# Antibody Fv variants against a TF-B3 domain-containing protein

The starting design is an antibody Fv with no reliably predicted position on its target, a TF-B3 domain-containing protein from Rubroshorea leprosula (possibly just one domain of it). Nobody has measured binding here; all structures and outcomes are computed.

Target: MASFEKELKRTDEGSMLVIPTRFARNHMRRVEGGRSENITVVDVGGSAWKFGYYVRRHRNPRPVLRSGWRRYVFEKGLKVGDRIIFERVDGFPELYRIGARRRIKLFGKEVWTDVF

Starting design: VH: EVQLVESGGGLVQPGGSLRLSCAASGFTFDKQLMNWVRQAPGKGLEWVGEIFYGEERETTHYAESVKGRFTISRDDSKNSLYLQMNSLKTEDTAVYYCARFSYGLVDSSRGRGGEIPWGQGTTVTVSS VL: DIVMTQTPLSLSVTPGQPASISCKSSQSLVTFSWFTLLNWVLQKPGQSPQRLIYEASRRASGVPDRFSGSGSGTDFTLKISRVEAEDVGVYYCMQSQGGYTFGQGTKLEIK

Predicted complex (target, then binder):
Amino acid sequence: MASFEKELKRTDEGSMLVIPTRFARNHMRRVEGGRSENITVVDVGGSAWKFGYYVRRHRNPRPVLRSGWRRYVFEKGLKVGDRIIFERVDGFPELYRIGARRRIKLFGKEVWTDVF
Amino acid sequence: EVQLVESGGGLVQPGGSLRLSCAASGFTFDKQLMNWVRQAPGKGLEWVGEIFYGEERETTHYAESVKGRFTISRDDSKNSLYLQMNSLKTEDTAVYYCARFSYGLVDSSRGRGGEIPWGQGTTVTVSS
Amino acid sequence: DIVMTQTPLSLSVTPGQPASISCKSSQSLVTFSWFTLLNWVLQKPGQSPQRLIYEASRRASGVPDRFSGSGSGTDFTLKISRVEAEDVGVYYCMQSQGGYTFGQGTKLEIK
Repeated sequence: MASFEKELKRTDEGSMLVIPTRFARNHMRRVEGGRSENITVVDVGGSAWKFGYYVRRHRNPRPVLRSGWRRYVFEKGLKVGDRIIFERVDGFPELYRIGARRRIKLFGKEVWTDVF
Repeated sequence: EVQLVESGGGLVQPGGSLRLSCAASGFTFDKQLMNWVRQAPGKGLEWVGEIFYGEERETTHYAESVKGRFTISRDDSKNSLYLQMNSLKTEDTAVYYCARFSYGLVDSSRGRGGEIPWGQGTTVTVSS
Repeated sequence: DIVMTQTPLSLSVTPGQPASISCKSSQSLVTFSWFTLLNWVLQKPGQSPQRLIYEASRRASGVPDRFSGSGSGTDFTLKISRVEAEDVGVYYCMQSQGGYTFGQGTKLEIK
């Protein structure tokens, strides 16, 4: 099972998720620059999401999830500072899982929520 | 109340075709994974395939035993799921169920902890 | 495909006695390092299957507490602390990590 975690930043939270280039190279389907392909991603609650997986052309190419991402952020109430956890499911190509954790205060201590 | 009702089963000869239907009520198909599962007489459960929801494109996955012969489709406006079965073999004789599985890590918790809605099944018999 | 292997395939139990069923997966079912995508399903005679356990150890709604699941990684166990007549049927482990596959089933009968 391959995975990455990242903290949501203001520039990424509303319109797209930037995927770490090493993760995309090693664990995601190859996509020609300037093209978009849908991937299926399953959340913690079991709902499926279709995200447009896209690699920009002619600049510092960065793989992103673009179409569908804004709706996911909105429905999950994701905020800057939340951590995204993204996994590829071994033995079943083109299936991915996504979740998030949030730092909260509980009895005066900061803790991370369970993945939601 | 969530209900799934399969129909379209029957007797066919090897090499024939059949189309199964599953009518859903009590929930919407929006973002729901739907599945076909079968059970040969006196045998265990076998997953047949799945279909994700789709606006412009549907994504389906199949068990190796049916790949290339079976096609899953859906009509979200009718809350209906279909299984087109071609080139049927005697080994395809089974009760066919539709089911709402999720890949959920945690029960969806929409008031139904851990349940998987299943249909009652429709029987397909492939014999000469 | 993830292969699920159950033992035993048949089990005959005196009412009131415990029962134990083992399941082994061909690969780890752990995801996010926290969740185990292993389910137990019961098919009673003449009925559609029903899920008993999800996430290896969580009981589905309405399932009696005499049913318990345990294990992680690749090795899992379903236990029934006191078997009752209504527990007869075929028990399947099922992985839900990818491609949903079932074990062979364990038929539980009353002696």

HC and LC mark the binder's heavy and light chains, each numbered sequentially. Every variant is built on the incumbent, the best design so far, and compared with it.

## 1. HC 32 and LC 32

The variant with tyrosine in place of both HC Gln32 and LC Phe32 is a weaker predicted binder than the start. Both mutations put a phenol ring in a CDR1 loop. Neither design docks convincingly, so contacts cannot explain the drop.

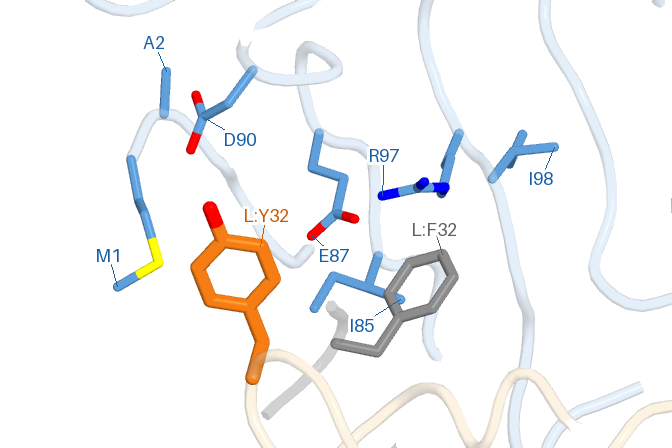
Tyrosine (orange) in place of LC Phe32 (gray), with target residues including Ile85, Glu87 and Arg97 in blue. These views use one predicted model apiece and draw its polar contacts as dashes; some don't hold up in repeat predictions, and the text doesn't count them.

## 2. HC 52 and 57

Alanine in place of HC Phe52 and glutamate in place of HC Arg57 send predicted affinity down. CDR-H2 loses a ring and has a charge reversed, but without a dependable pose neither can be tied to the result.

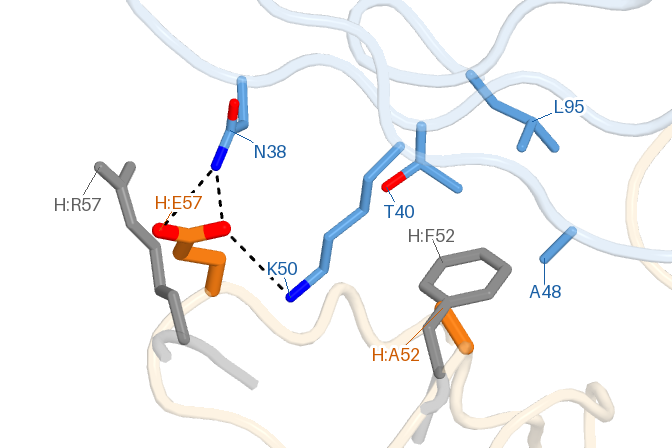
Alanine in place of HC Phe52 and glutamate in place of HC Arg57, with target Thr40, Ala48 and Lys50.

## 3. HC 53 and LC 97

Bottom line on proline in place of HC Tyr53 and tyrosine in place of LC Gln97: improved predicted binding, and a new incumbent. A credible pose emerges. HC Pro53 rests on target Ala48 and may stiffen CDR-H2. In CDR-L3, LC Tyr97 lies against target Val89 and Asp90 while its backbone hydrogen-bonds to target Arg97. Either mutation could be responsible.

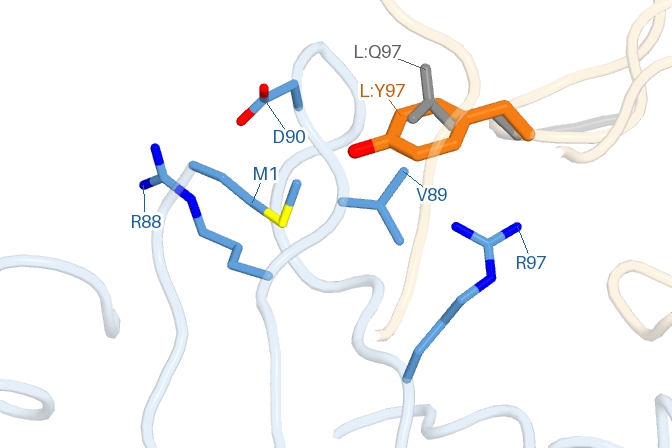
Tyrosine in place of LC Gln97, with target Val89, Asp90 and Arg97.

## 4. LC 97

Swapped into the incumbent, alanine in place of LC Tyr97 does not appreciably alter predicted binding. Packing against target Val89 and Asp90 disappears, but the backbone bond to target Arg97 survives, suggesting that the main chain matters more here than the ring. The incumbent keeps its tyrosine.

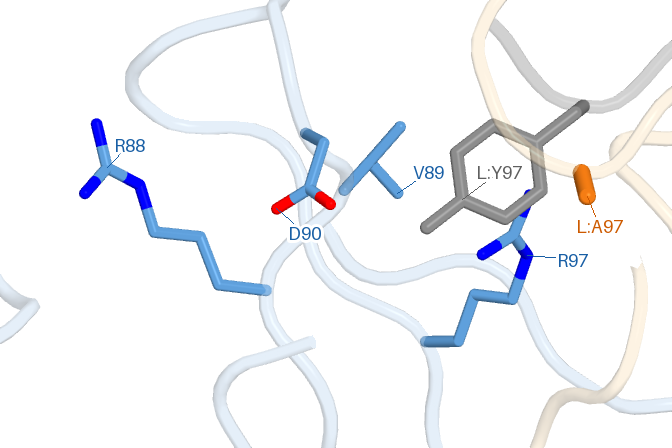
Alanine in place of LC Tyr97, with target Val89, Asp90 and Arg97.

## 5. HC 32

The variant with tyrosine in place of HC Gln32 is a stronger predicted binder and becomes the incumbent. Glutamine makes no consistent contact, whereas tyrosine covers target Gly46 and Ser47 and hydrogen-bonds to the serine. Next door, HC Lys31 gains a main-chain bond with target Ala48. A flat ring probably suits the backbone that glycine leaves exposed. The same mutation appears in variant 1, so its benefit seems to depend on the surrounding sequence.

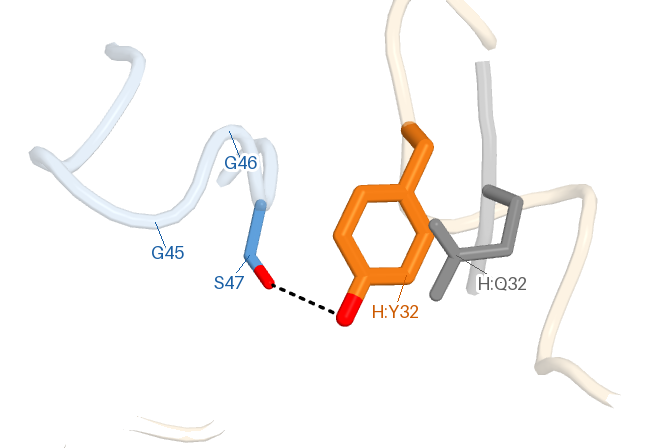
Tyrosine in place of HC Gln32, with target Gly45, Gly46 and Ser47.

## 6. HC 103

With phenylalanine in place of HC Tyr103, computed affinity goes down. This CDR-H3 tyrosine packs against target Val44 and Arg97, pairing backbones with the former and hydrogen-bonding to the latter. Phenylalanine only grazes target Val44 and Gly46. The hydroxyl may help seat the loop in this particular incumbent, which stays.

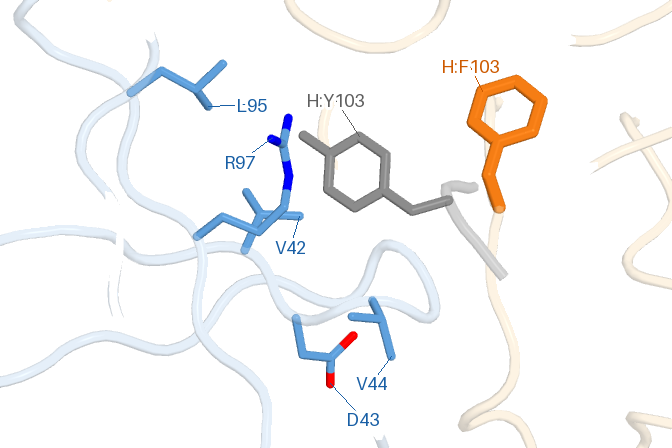
Phenylalanine in place of HC Tyr103, with target Val42, Val44 and Arg97.

## 7. HC 31 and 103, LC 32

Bottom line on leucine in place of HC Lys31, phenylalanine in place of HC Tyr103 and leucine in place of LC Phe32: predicted binding essentially unaffected. HC Leu31 keeps the backbone bond to target Ala48. HC Phe103 loses tyrosine's hydrogen bonds but sits against target Val42, Val44 and Arg97. LC Leu32, hydrophobic like the ring it replaces, still reaches target Ile85, Arg97 and Ile98. The leucines apparently offset the phenylalanine's cost, but nothing is carried forward.

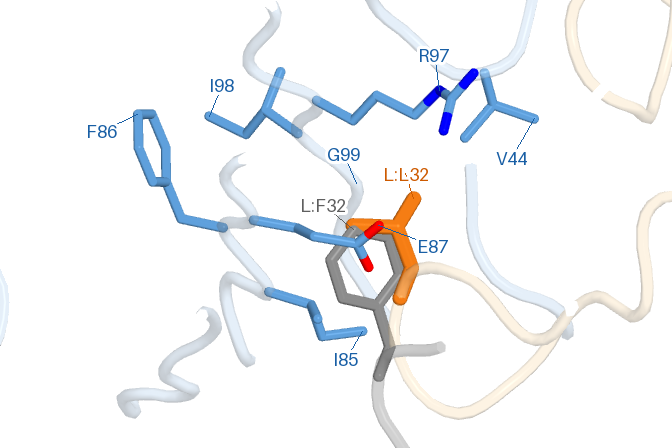
Leucine in place of LC Phe32, with target Ile85, Glu87, Arg97 and Ile98.

## 8. HC 105 and LC 99

Swapped into the incumbent, tyrosine in place of HC Leu105 and leucine in place of LC Gly99 boost modelled binding, and both are kept. The old CDR3 residues hardly reach the target. HC Tyr105 now meets target Trp49 and hydrogen-bonds to the target's helical Glu75, while LC Leu99 finds the hydrophobic target residues Phe92 and Leu95. The Fv also moves, pulling HC Tyr32 off target Gly46 and Ser47, so the gain has no single clear source.

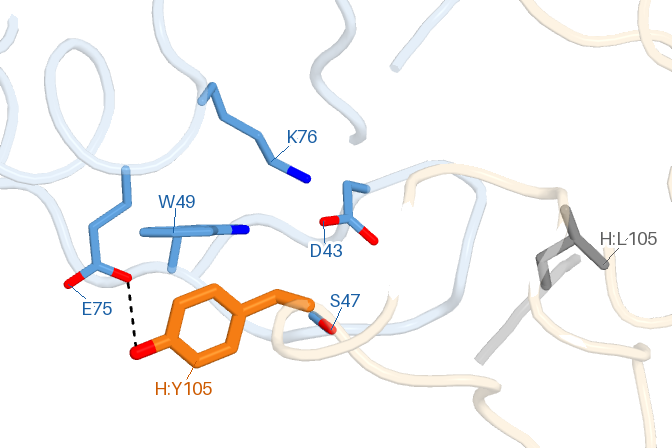
Tyrosine in place of HC Leu105, with target Trp49 and Glu75, the old binder overlaid on the new pose.

## 9. HC 56 and 102, LC 34

The variant with aspartate in place of HC Glu56, threonine in place of HC Ser102 and serine in place of LC Trp34 is a far weaker predicted binder. HC Asp56 preserves the hydrogen bond to target Thr40 and the salt bridge to target Lys50, and HC 102 trades target Gly46 for Gly45. LC Ser34 loses tryptophan's hold on target Val115. That lost packing may contribute, but the pose changes too and no mutation is isolated.

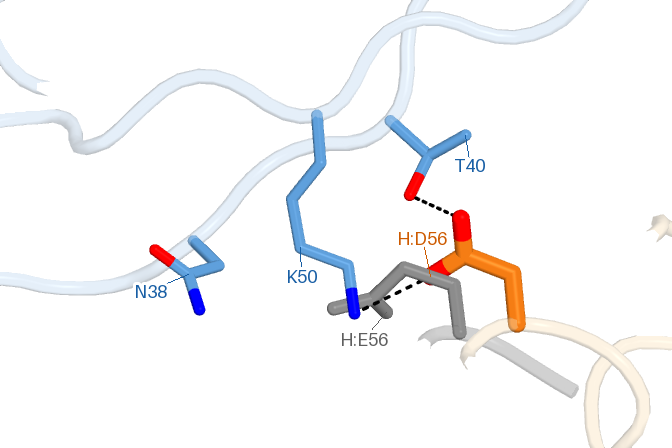
Aspartate in place of HC Glu56, with target Asn38, Thr40 and Lys50.

## 10. HC 33, LC 31 and 98

Phenylalanine in place of both HC Leu33 and LC Thr31, with proline in place of LC Gly98, sends predicted affinity sharply down. In the incumbent, LC Thr31 hydrogen-bonds to target Glu87, and the other two only skim the surface. The variant cannot be placed reliably. Crowding by the rings, the missing hydroxyl or a constrained CDR-L3 could each be to blame.

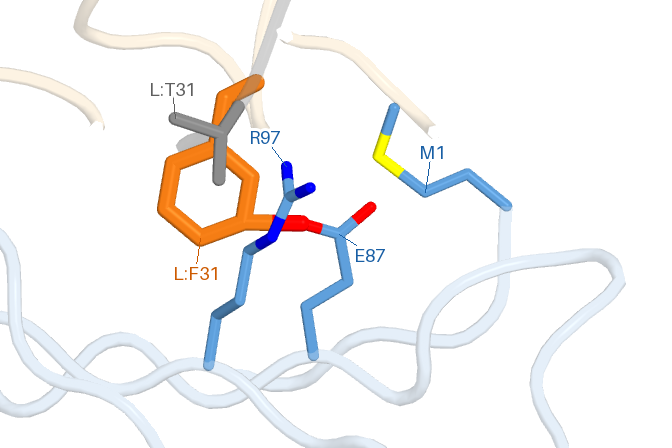
Phenylalanine in place of LC Thr31, with target Met1, Glu87 and Arg97.

## 11. LC 97 and 98

Bottom line on glutamate in place of LC Tyr97 and tyrosine in place of LC Gly98: much poorer predicted binding. The incumbent's LC Tyr97 lies on target Val89 and Asp90, so glutamate might face charge repulsion. Alternatively, LC 98 may need to stay small or flexible, since both variants replacing it lose a trustworthy pose.

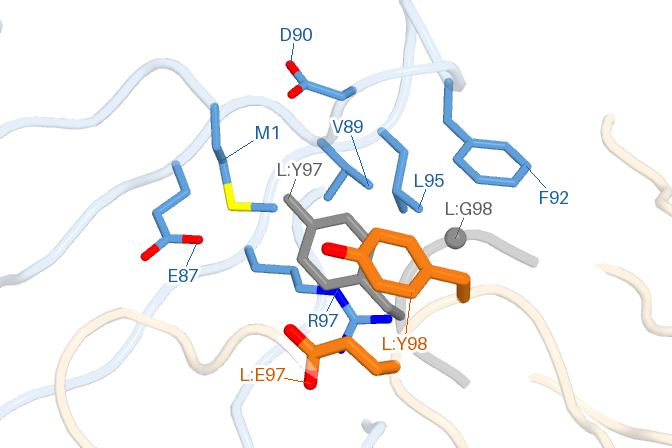
Glutamate in place of LC Tyr97 and tyrosine in place of LC Gly98, with target Val89, Asp90 and Phe92.

## 12. LC 32

Swapped in alone, leucine in place of LC Phe32 severely impairs modelled binding. The ring nestles among target Val44, Ile85 to Glu87 and Arg97 to Gly99. Leucine reaches only target Ser3, and the Fv shifts. Variant 7 tolerates this mutation, so reliance on the ring probably varies with the pose and accompanying residues.

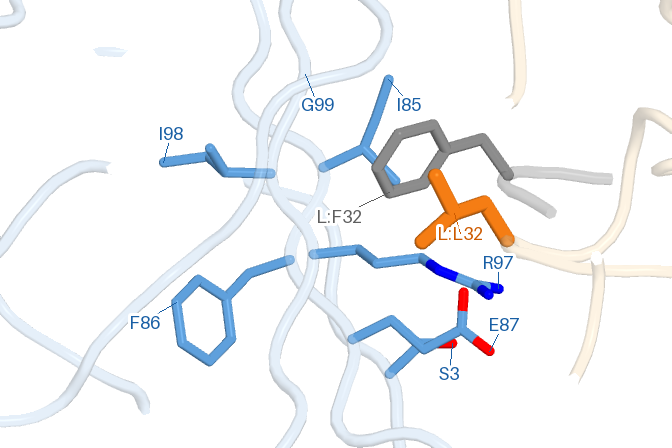
Leucine in place of LC Phe32, with target Ser3, Ile85, Phe86 and Arg97.

## 13. HC 103

The variant with glutamine in place of HC Tyr103 is about level with the incumbent in predicted binding and is not adopted. Glutamine touches target Val42, giving up tyrosine's packing and backbone bond with target Gly45. Tyrosine already lacks its bond to target Arg97 in this pose, which may explain why it is easier to replace than in variant 6.

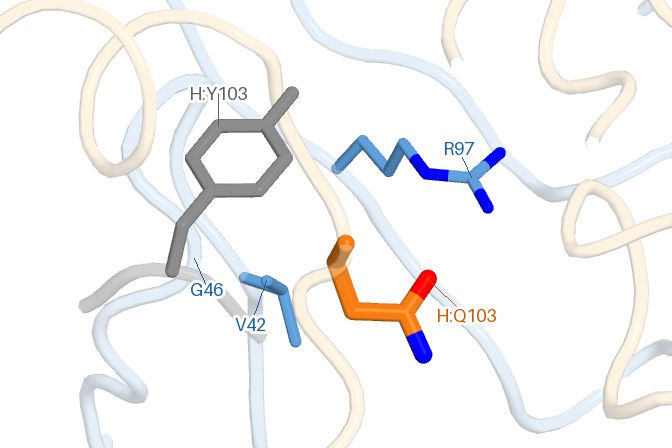
Glutamine in place of HC Tyr103, with target Val42, Gly46 and Arg97, the old binder overlaid on the new pose.

## 14. HC 55, LC 97 and 99

With tryptophan in place of HC Glu55, glutamine in place of LC Tyr97 and glycine in place of LC Leu99, predicted affinity goes up, and all three carry forward. HC Trp55 exchanges a salt bridge to target Lys50 for broad packing across target Ala48, Trp49 and Lys50. The LC mutations restore the starting residues, giving up packing around target Val89 and Phe92 but keeping the backbone bond to target Arg97. The Fv resettles, returning HC Lys31 to target Ala48 and HC Tyr32 to target Gly46. The indole is a plausible contributor, though untested alone.

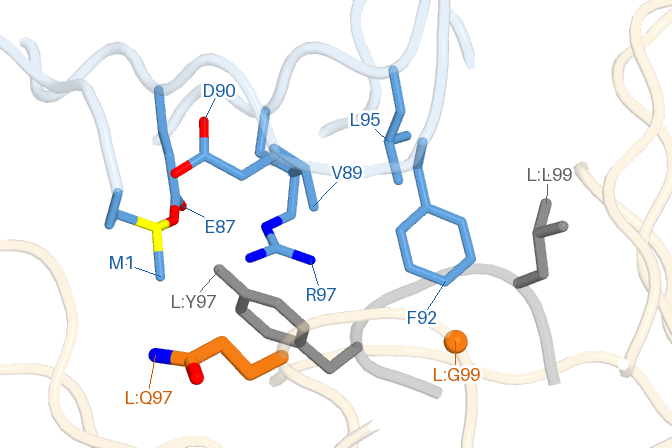
Glutamine in place of LC Tyr97 and glycine in place of LC Leu99, with target Met1, Phe92 and Arg97.

## 15. HC 33 and 106

Bottom line on isoleucine in place of HC Leu33 and tryptophan in place of HC Val106: far poorer predicted binding. HC Ile33 retains leucine's contacts with target Val42 and Gly46. HC Trp106 brushes target Asp114, where valine has no lasting contact. These local changes explain little, although HC Trp47, Phe52 and Glu56 lose packing on target Phe92, Glu94 and Asn38, respectively.

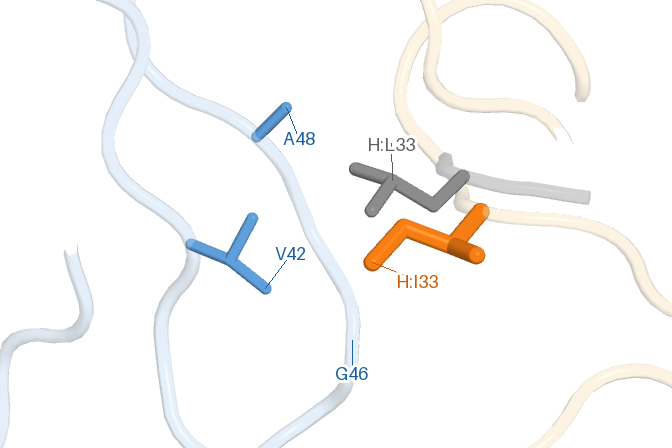
Isoleucine in place of HC Leu33, with target Val42, Gly46 and Ala48.

## 16. HC 55 and 56, LC 34

Swapped into the incumbent, aspartate in place of both HC Trp55 and HC Glu56, plus serine in place of LC Trp34, greatly impairs computed binding. HC 55 disengages and HC 56 loses target Asn38. LC Ser34 hydrogen-bonds to target Ser3 and Glu87 but abandons target Ile85, Arg101 and Val115 as the pose moves. The new polar contacts apparently cannot repay so much lost packing.

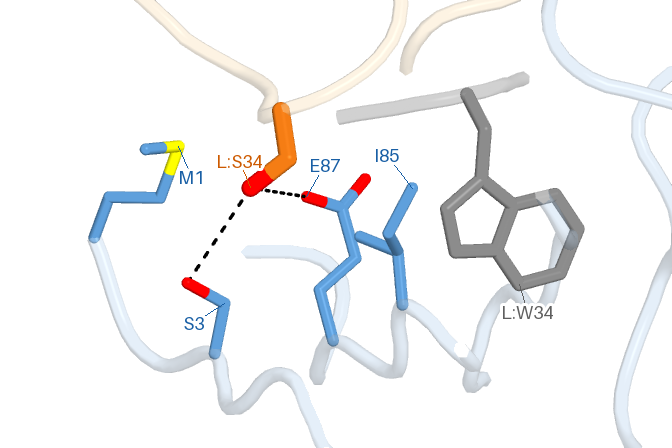
Serine in place of LC Trp34, with target Ser3, Ile85 and Glu87, the old binder overlaid on the new pose.

## 17. LC 31 and 34

The variant with serine in place of LC Thr31 and arginine in place of LC Trp34 is little different in predicted binding, so the incumbent stands. LC Ser31 keeps the hydrogen bond to target Glu87 and adds one to target Arg97. LC Arg34 loses tryptophan's packing and sits near the like-charged target Arg101. The added bond may compensate, or a long side chain may suffice at LC 34.

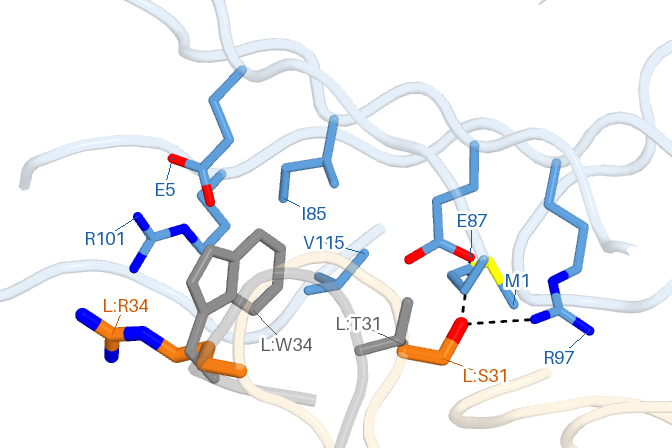
Serine in place of LC Thr31 and arginine in place of LC Trp34, with target Glu87, Arg97 and Arg101.

## What this target wants

The best design is variant 14, predicted to bind far better than the start and with a confidently modelled interface. Its net changes are HC Tyr32, Pro53, Trp55 and Tyr105, though the last is not among the final pose's contacts.

Final design: VH: EVQLVESGGGLVQPGGSLRLSCAASGFTFDKYLMNWVRQAPGKGLEWVGEIFPGWERETTHYAESVKGRFTISRDDSKNSLYLQMNSLKTEDTAVYYCARFSYGYVDSSRGRGGEIPWGQGTTVTVSS VL: DIVMTQTPLSLSVTPGQPASISCKSSQSLVTFSWFTLLNWVLQKPGQSPQRLIYEASRRASGVPDRFSGSGSGTDFTLKISRVEAEDVGVYYCMQSQGGYTFGQGTKLEIK

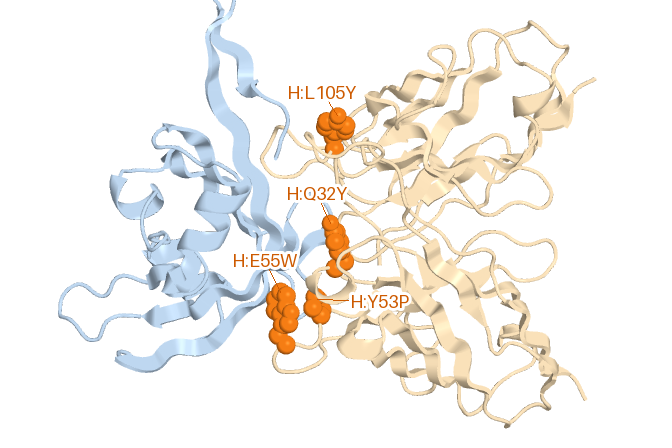
The final complex, with the target pale blue, the binder pale orange and side chains differing from the start as orange spheres.

The predictions favor backbone hydrogen bonds along target Val44 to Ala48, supplied by HC Lys31, Leu33, Tyr103 and Gly104. Around these they favor rings: HC Tyr32 over target Gly46 and Ser47, the only gain isolated by a single mutation, and HC Pro53 and Trp55 at target Ala48.

Aromatics also cover the hydrophobic patches, with HC Trp47 and His61 on target Phe92, HC Phe52 on target Leu95, and LC Phe32, Trp34 and Phe35 around target Ile85 and Val115. The acids get polar partners: a small hydroxyl at LC 31 for target Glu87, HC Arg57 for target Glu94 and LC Arg58 for target Asp114.

LC 97 tolerates several neutral side chains, probably because it bonds through its backbone, while tolerance at HC 103 depends on context. The predictions argue against shrinking LC Phe32. With less certainty, because these mutations come in groups, they also disfavor replacing LC Gly98 or HC Leu33, adding bulk at HC 106, and pairing aspartate at HC 56 with serine at LC 34.